An arginine stands out from the strands of our target, a positive charge between a patch of mostly small or nonpolar residues and a long, proline-rich stretch. The target is a carboxypeptidase regulatory-like domain-containing protein from Pirellulales, and the binder is a 120-residue nanobody.

Target sequence: MTLGCSGSGGAGVTGKVTYNGAPVEKGSIAFHPVASGTPFGAPVENGEFKAEKATPGKYRTLVRGMRTDAKPPTREEAGDGPLTPSLDYIAEDAAGNSQEVEIAGNGQTIEIAITGAAVK

Starting nanobody, numbered sequentially along the chain: QLQLVESGGGLVQAGGSLRLSCTASGFRDVMGWFRQGPGKEREFVASIISFGGYAYYADSVKGRFTISRDNAKNTLYLQMNSLKSEDTAVYYCAARWLTGRSPSEDYEYWGKGTRVTVSS

In silico complex, binder last:
Amino acid sequence: MTLGCSGSGGAGVTGKVTYNGAPVEKGSIAFHPVASGTPFGAPVENGEFKAEKATPGKYRTLVRGMRTDAKPPTREEAGDGPLTPSLDYIAEDAAGNSQEVEIAGNGQTIEIAITGAAVK
Amino acid sequence: QLQLVESGGGLVQAGGSLRLSCTASGFRDVMGWFRQGPGKEREFVASIISFGGYAYYADSVKGRFTISRDNAKNTLYLQMNSLKSEDTAVYYCAARWLTGRSPSEDYEYWGKGTRVTVSS
């Protein structure tokens, strides 16, 4: 069989992410394989993400959300550490985060609804 | 698996500028630049997360170097201005998932490096 342009690299995963019913304005989503597969992920913008082609399998999702109203501390205020985790308002163990999902590798769309503490 | 390819290194006179690029084959939350000068240990230069655009710099480059990334192209940049002879090194691109801690040795994947030589 001749391989042509129709042999594209397959479909990615797209989806929507909310926190307490509101779109996650800026953040990221990671897909970590439970047994087999290659980790992948994407940025989240305005509650939406589009991830690269994924190997089929079961994955654990991890969503992070950037506090848009927080000012990052200066280096002098922060000392030696990065401040990225302190700006992430979505706990790893929040309800709806760290879910297991089945990826079929066929252009799947998923929705992730996370609930947790009010963002201040 | 994840591949990182640096480019943009070269020979430049002190006081000059260079822009390094690193193209990744997939998404990671955190990307960064490290460097290793002749006879020295590898050291952190700068890092940036996928969301919010927050960047962190080593003291030795603060104010002279700017890290940025293009999430759509999975490409990381380092704009190096006011170059000094002590900036001579092989510069490495690195990438990882955000884990709540950021030790430089926890980076999952590394590029092969691009050489920068600053002459006086």
């Amino acid at each position: 069989m001749t391989l042509g342009c129709s042999g594209s690299g397959g479909a990615g995963v797209t989806g929507k992410v909310t926190y307490n019913g509101a779109p996650v304005e800026k953040g990221s989503i990671a897909f970590h394989p439970v047994a087999s597969g290659t980790p992948f992920g994407a940025p989240v913008e305005n509650g939406e993400f589009k991830a690269e082609k994924a190997t089929p399998g079961k994955y654990r999702t991890l969503v992070r959300g950037m506090r848009t109203d927080a000012k990052p501390p200066t280096r002098e205020e922060a000392g030696d550490g990065p401040l990225t985790p302190s700006l992430d308002y979505i706990a790893e163990d929040a309800a709806g985060n760290s879910q297991e999902v089945e990826i079929a590798g066929n252009g799947q769309t998923i929705e992730i609804a996370i609930t947790g503490a009010a963002v201040k | 698996q994840l591949q990182l390819v640096e480019s943009g290194g070269g020979l430049v006179q002190a006081g000059g500028s260079l822009r390094l690029s690193c193209t990744a084959s997939g998404f990671r939350d955190v990307m960064g630049w490290f460097r290793q000068g002749p006879g020295k240990e590898r050291e952190f230069v700068a890092s940036i997360i996928s969301f919010g655009g927050y960047a962190y710099y080593a003291d030795s480059v603060k104010g002279r170097f700017t890290i940025s990334r293009d999430n759509a192209k999975n490409t990381l940049y380092l704009q190096m201005n006011s170059l000094k002879s002590e900036d001579t090194a092989v510069y490495y691109c690195a990438a990882r998932w955000l884990t709540g801690r950021s030790p430089s040795e926890d980076y999952e994947y590394w590029g092969k490096g691009t050489r920068v030589t600053v002459s006086s």

Structures and binding effects alike are predictions from modelled interfaces, not measurements.

That arginine is the target's Arg64, and the binder's Phe51 and Leu98 start out against it. Binder Phe27 and Trp97 cover the neighboring strands, while Tyr54 and Tyr56 meet the proline-rich stretch. Each design is built on the best so far, the incumbent, and compared with it.

If the binder undergoes Trp97Tyr+Gly100Ser, its complex is predicted to form far less readily. Trp97 spreads across the target's Ala30, His32, Pro39, Phe40 and Gly41, whereas Gly100 only grazes target Pro85. The variant cannot be placed reliably. Tyrosine may be too small for that patch, though the serine could share the blame.

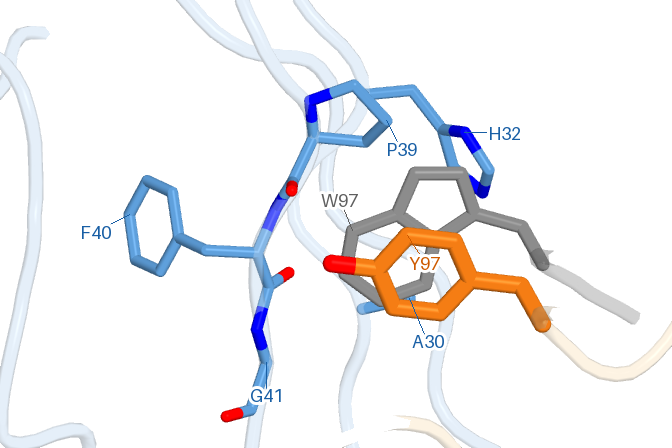
Trp97Tyr beside target Ala30, His32 and Phe40, with the old side chain gray, the new one orange and target residues blue. In every panel, a dashed line is a polar contact in that particular model; the text follows the consensus of the predictions, so the two can differ.

For Gly100Arg, the computed effect on binding is favorable, and this design becomes the incumbent. The arginine only brushes the target's Pro82 and Pro85, so its contacts do not explain the gain.

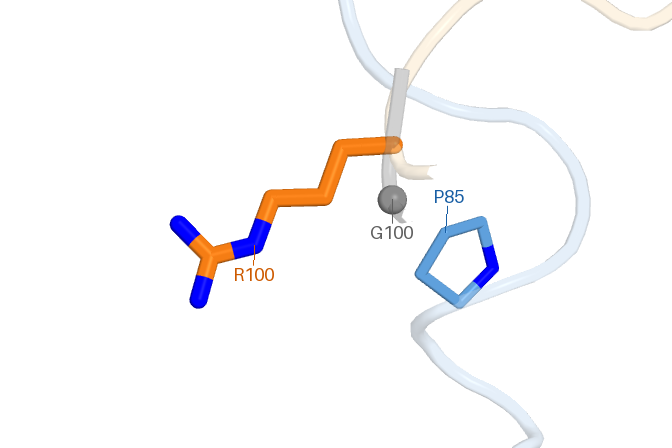
Gly100Arg near target Pro85.

The Tyr56Gln variant shows far poorer predicted binding. Tyrosine rests on the target's Leu83 and hydrogen-bonds to its backbone; glutamine finds no lasting partner, and the binder shifts. A flexible amide seems a poor stand-in for a ring here.

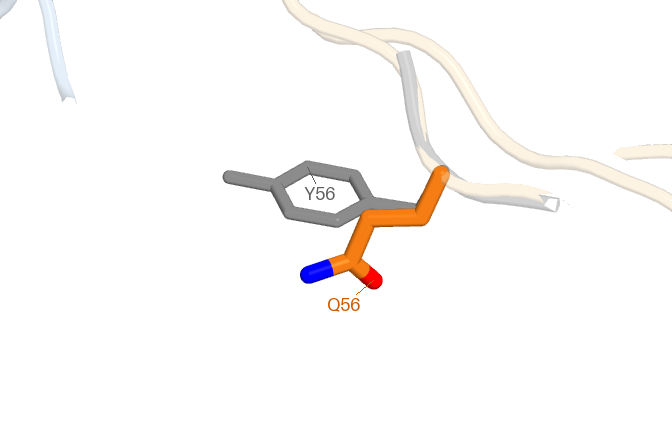
Tyr56Gln, with the old binder laid onto the new pose.

Introducing Arg28Ile+Tyr54Arg is expected to lower binding sharply. Position 28 loses only a faint touch on target Pro39. At 54, arginine keeps the target's Met66 and bonds to its Thr68 backbone, but gives up its Pro72 and Leu87 as the pose moves. Those nonpolar residues probably suit a ring better, although neither substitution is isolated.

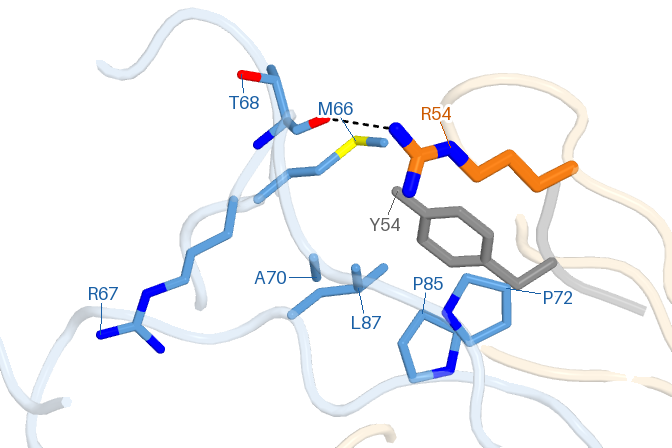
Tyr54Arg among target Met66, Thr68, Pro72 and Leu87.

Edited by Phe51Asn+Trp97His, the nanobody is predicted to bind much less strongly. Phe51 covers the target's Gly27, Ser28 and Met66, and Trp97 the patch around target Phe40. With both made smaller and more polar, no convincing arrangement emerges, plausibly because too much nonpolar surface is gone.

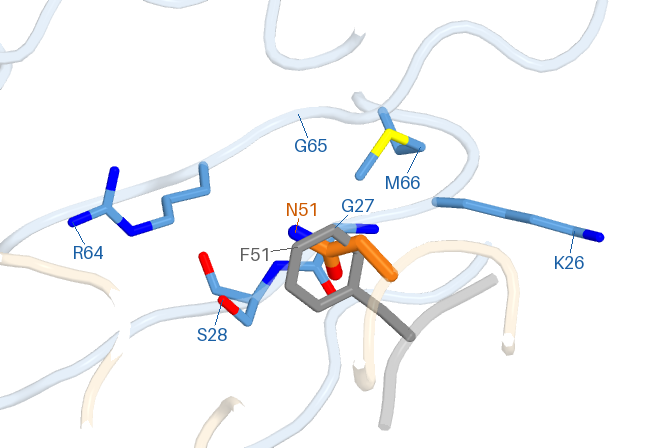
Phe51Asn laid onto the earlier pose, near target Gly27, Ser28 and Met66.

With Asp29Glu+Glu105Asp, the modelled complex forms more readily, and both substitutions carry forward. Glu29 keeps aspartate's hydrogen bond to target Ser28 and, being one carbon longer, also leans on that serine and reaches target Arg64 for a salt bridge. Elsewhere, binder Phe44 and Tyr56 pick up target Arg75, and binder Arg100 meets target Glu92. Position 105 stays off the interface, making the longer acid the likelier, though unproven, cause.

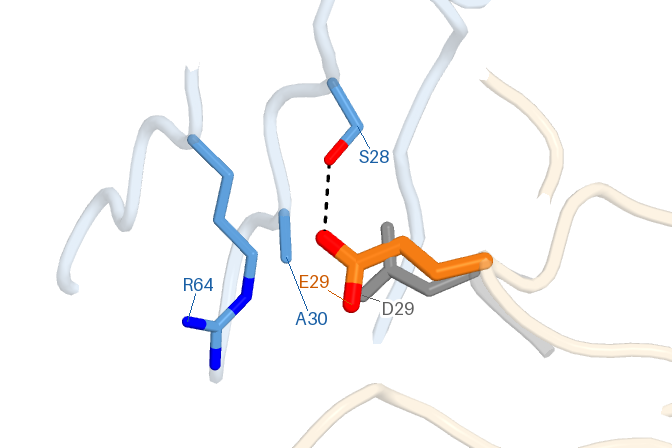
Asp29Glu with target Ser28, Ala30 and Arg64.

Arg28Val+Arg96Lys has a favorable predicted effect, and the pair joins the incumbent. Valine drops a glancing contact with target Pro39, while lysine skims target Gly81 just as arginine does. Nothing in these contacts accounts for the improvement.

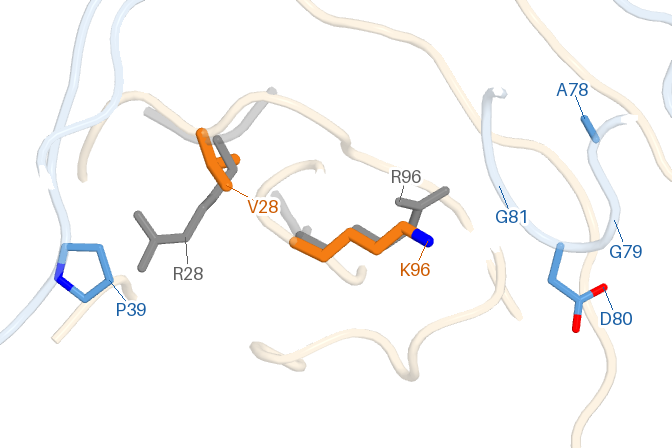
Arg28Val and Arg96Lys with target Pro39, Asp80 and Gly81.

The Tyr56Phe+Pro103Gln design shows essentially unchanged computed binding, so the incumbent stays. By now Tyr56 lies against the target's helical Arg75 and Ala78. Phenylalanine keeps both and adds target Pro73 and Thr74, while Gln103 just reaches target Asp80 and Gly81. This suggests that the ring at 56 matters more than its hydroxyl.

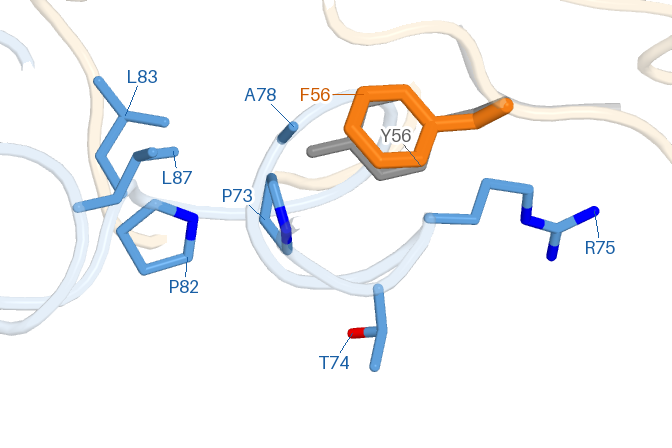
Tyr56Phe beside target Pro73, Thr74, Arg75 and Ala78.

Introducing Phe51His+Tyr56Asn lowers predicted binding. Histidine touches the target's Lys26 and Gly27 but loses phenylalanine's hold on its Ser28, Arg64 and Met66. Asn56 leaves the helix and hydrogen-bonds to the backbone of target Gly79 and Gly81. The new polar contacts apparently do not repay the lost packing.

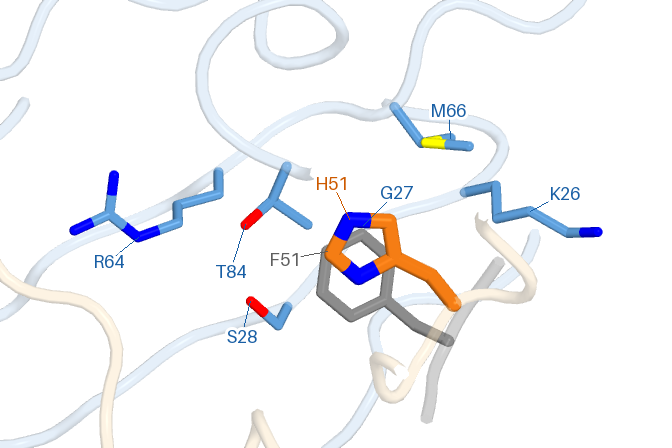
Phe51His near target Lys26, Gly27, Ser28, Arg64 and Met66.

Given Tyr54Arg+Arg100Asp, the nanobody is expected to bind less strongly. Arg54 retains target Pro72 and Leu87. The incumbent's Arg100, despite lying near the like charge of target Arg64, forms a salt bridge with the target's Asp88 and bonds to the backbone of its Asp88 and Ile90. Aspartate loses these links and sits against target Glu92, where repulsion is likely. Binder Phe44 and Tyr56 also let go of target Arg75.

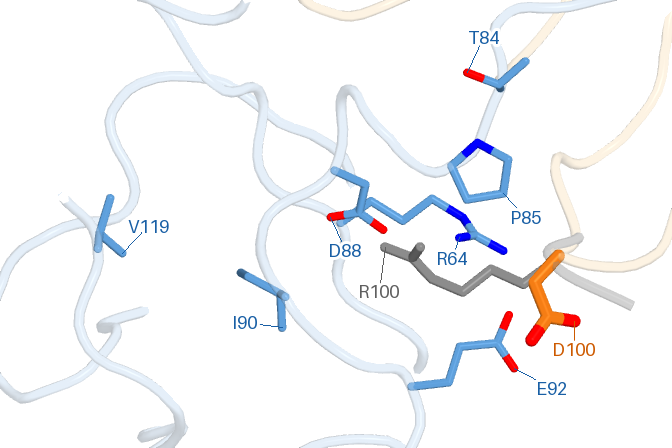
Arg100Asp among target Arg64, Asp88, Ile90 and Glu92.

If the binder undergoes Glu29Asp+Arg100Gly, restoring two starting residues, the complex is predicted to form less readily. Asp29 still bonds to target Ser28, and the Gly100 backbone finds target Glu92, but the salt bridges to target Arg64 and Asp88 disappear. Reach seems to matter at one or both positions.

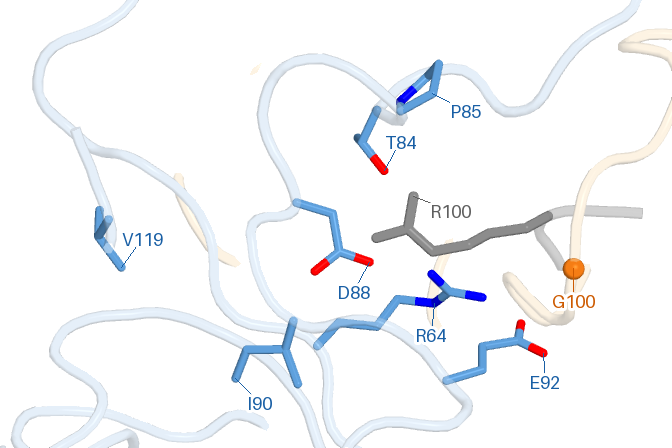
Arg100Gly with target Asp88, Ile90 and Glu92.

The computed effect of Tyr54Arg+Pro103Glu is unfavorable. Arginine keeps the target's Pro72 and Leu87 and adds its Pro73, while Glu103 grazes target Pro82. No lost contact explains the decline; holding a charge against nonpolar residues may be the cost.

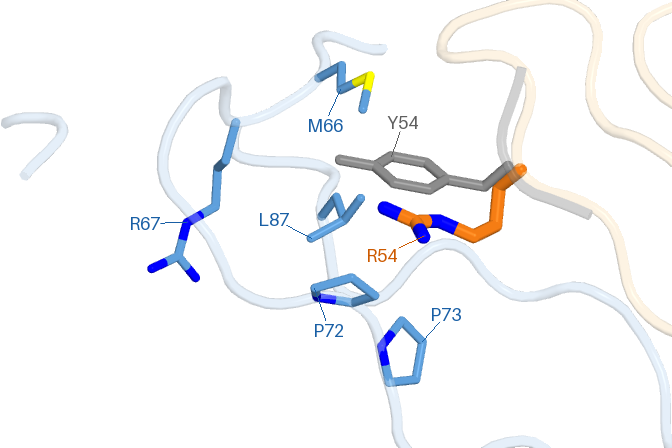
Tyr54Arg beside target Pro72, Pro73 and Leu87.

The Ser47His+Pro103Tyr design shows poorer modelled binding. Histidine loses serine's light touch on target Pro82, and Tyr103 settles onto that proline instead. The binder shifts, parting its Phe44 from target Arg75 and its Tyr56 from target Ala78. The new contact appears to come at the expense of those on the helix.

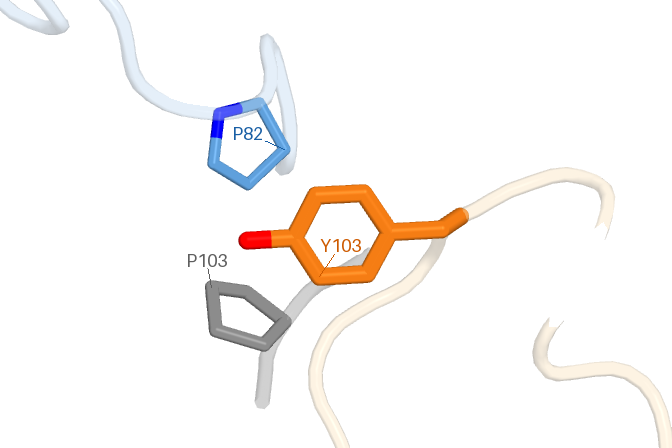
Pro103Tyr near target Pro82, with the old binder laid onto the new pose.

Introducing Trp97Pro+Leu98Ile is predicted to lower binding greatly. Proline keeps none of tryptophan's contacts. Leu98 lies against the target's Arg64 and Thr84, bonding to that arginine through its backbone, whereas Ile98 ends up at target His32 in a different pose altogether. Besides removing the large ring, proline may reshape the binder's loop.

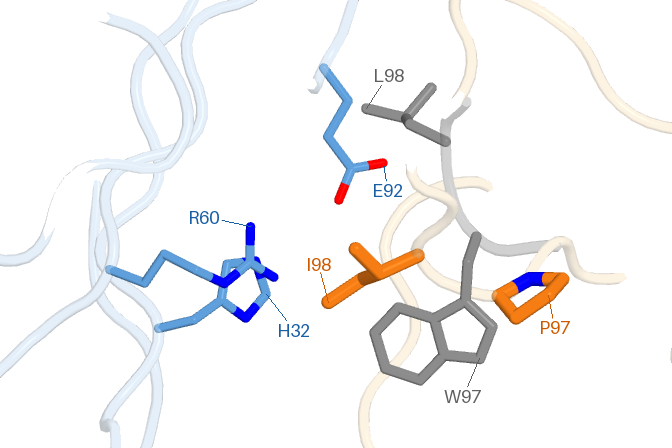
Trp97Pro and Leu98Ile with target His32, Arg60 and Glu92, the old binder laid onto the new pose.

Edited by Phe27Leu+Pro103Tyr, the nanobody is expected to bind far less strongly. Phe27 lies across the target's Ser28, Gly41, Ala42 and Pro43, while Pro103 has no regular partner. The variant finds no dependable placement. Branched leucine may fit those small residues less well than a flat ring, but Tyr103 also appears in an earlier losing design.

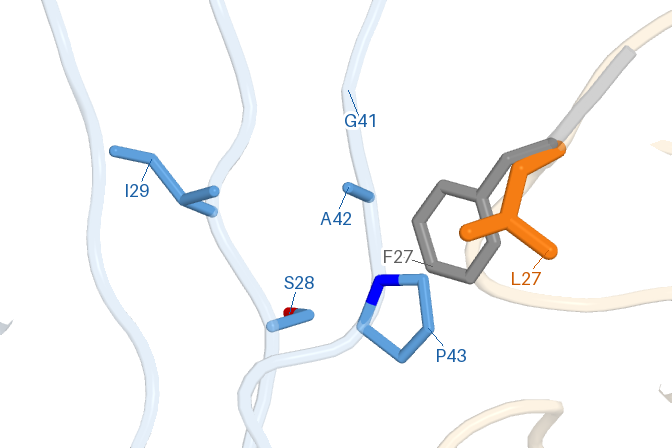
Phe27Leu laid onto the earlier pose, by target Ser28, Gly41, Ala42 and Pro43.

With Arg100Tyr, the modelled complex forms about as readily, and the incumbent stays. Tyrosine gives up target Asp88 and Ile90 but keeps target Glu92, and it hydrogen-bonds to target Arg64 instead of crowding it with positive charge. Binder Tyr56 also loses target Arg75. The gains and losses seem to cancel, so the salt bridge from position 100 looks replaceable.

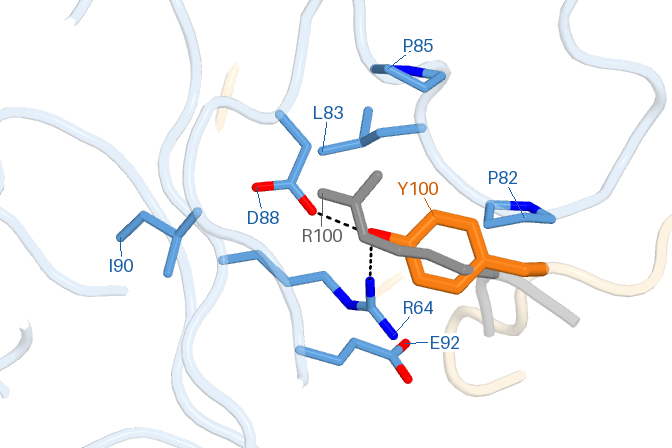
Arg100Tyr among target Arg64, Asp88, Ile90 and Glu92.

For Glu29Gly+Lys96Leu, the predicted effect is strongly unfavorable. Glycine has no side chain to offer the target's Ser28 and Arg64, and the binder's position becomes uncertain. Since Lys96 only skims target Gly81, the missing glutamate is the likelier cause, though it is not tested alone.

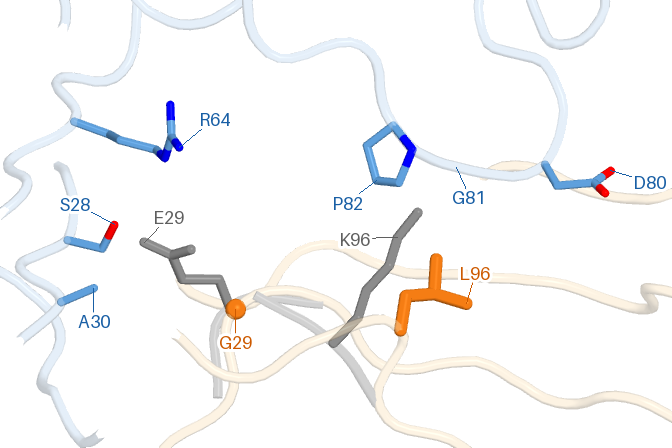
Glu29Gly and Lys96Leu laid onto the earlier pose, with target Ser28, Arg64 and Gly81.

The best design overall carries Arg28Val+Asp29Glu+Arg96Lys+Gly100Arg+Glu105Asp. Its predicted binding is far better than the starting nanobody's, with moderate confidence in the modelled interface.

Final sequence: QLQLVESGGGLVQAGGSLRLSCTASGFVEVMGWFRQGPGKEREFVASIISFGGYAYYADSVKGRFTISRDNAKNTLYLQMNSLKSEDTAVYYCAAKWLTRRSPSDDYEYWGKGTRVTVSS

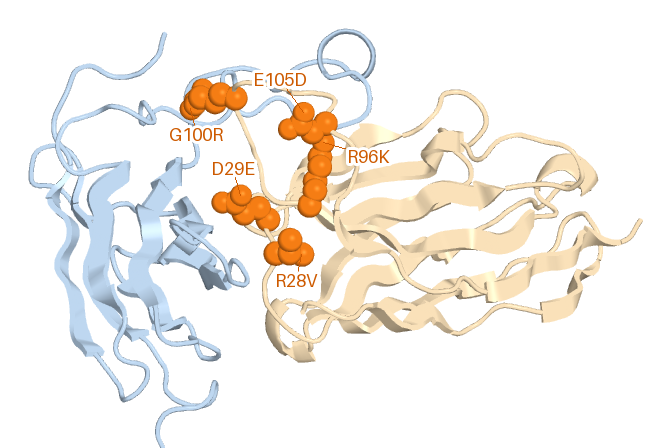
The final complex, with the target pale blue, the binder pale orange and side chains that differ from the start as orange spheres.

The predictions favor a binder that covers this target with aromatic rings: Phe27, Phe51 and Trp97 over the strands, Tyr54 against target Pro72 and Leu87, and tyrosine or phenylalanine at 56, joining Phe44 on the target's helix. Of these, only position 56 is tested alone, and Phe44 is never varied. Around the target's Arg64, they favor an acid long enough to reach it from position 29, the backbone hydrogen bond from Leu98, and a large side chain able to hydrogen-bond at 100, either arginine or tyrosine.

They argue against trading the rings for smaller or charged side chains, shortening Glu29, placing an acid beside target Glu92, or putting proline at 97. An added contact seems to offer little if it pulls the binder off the surfaces it already covers.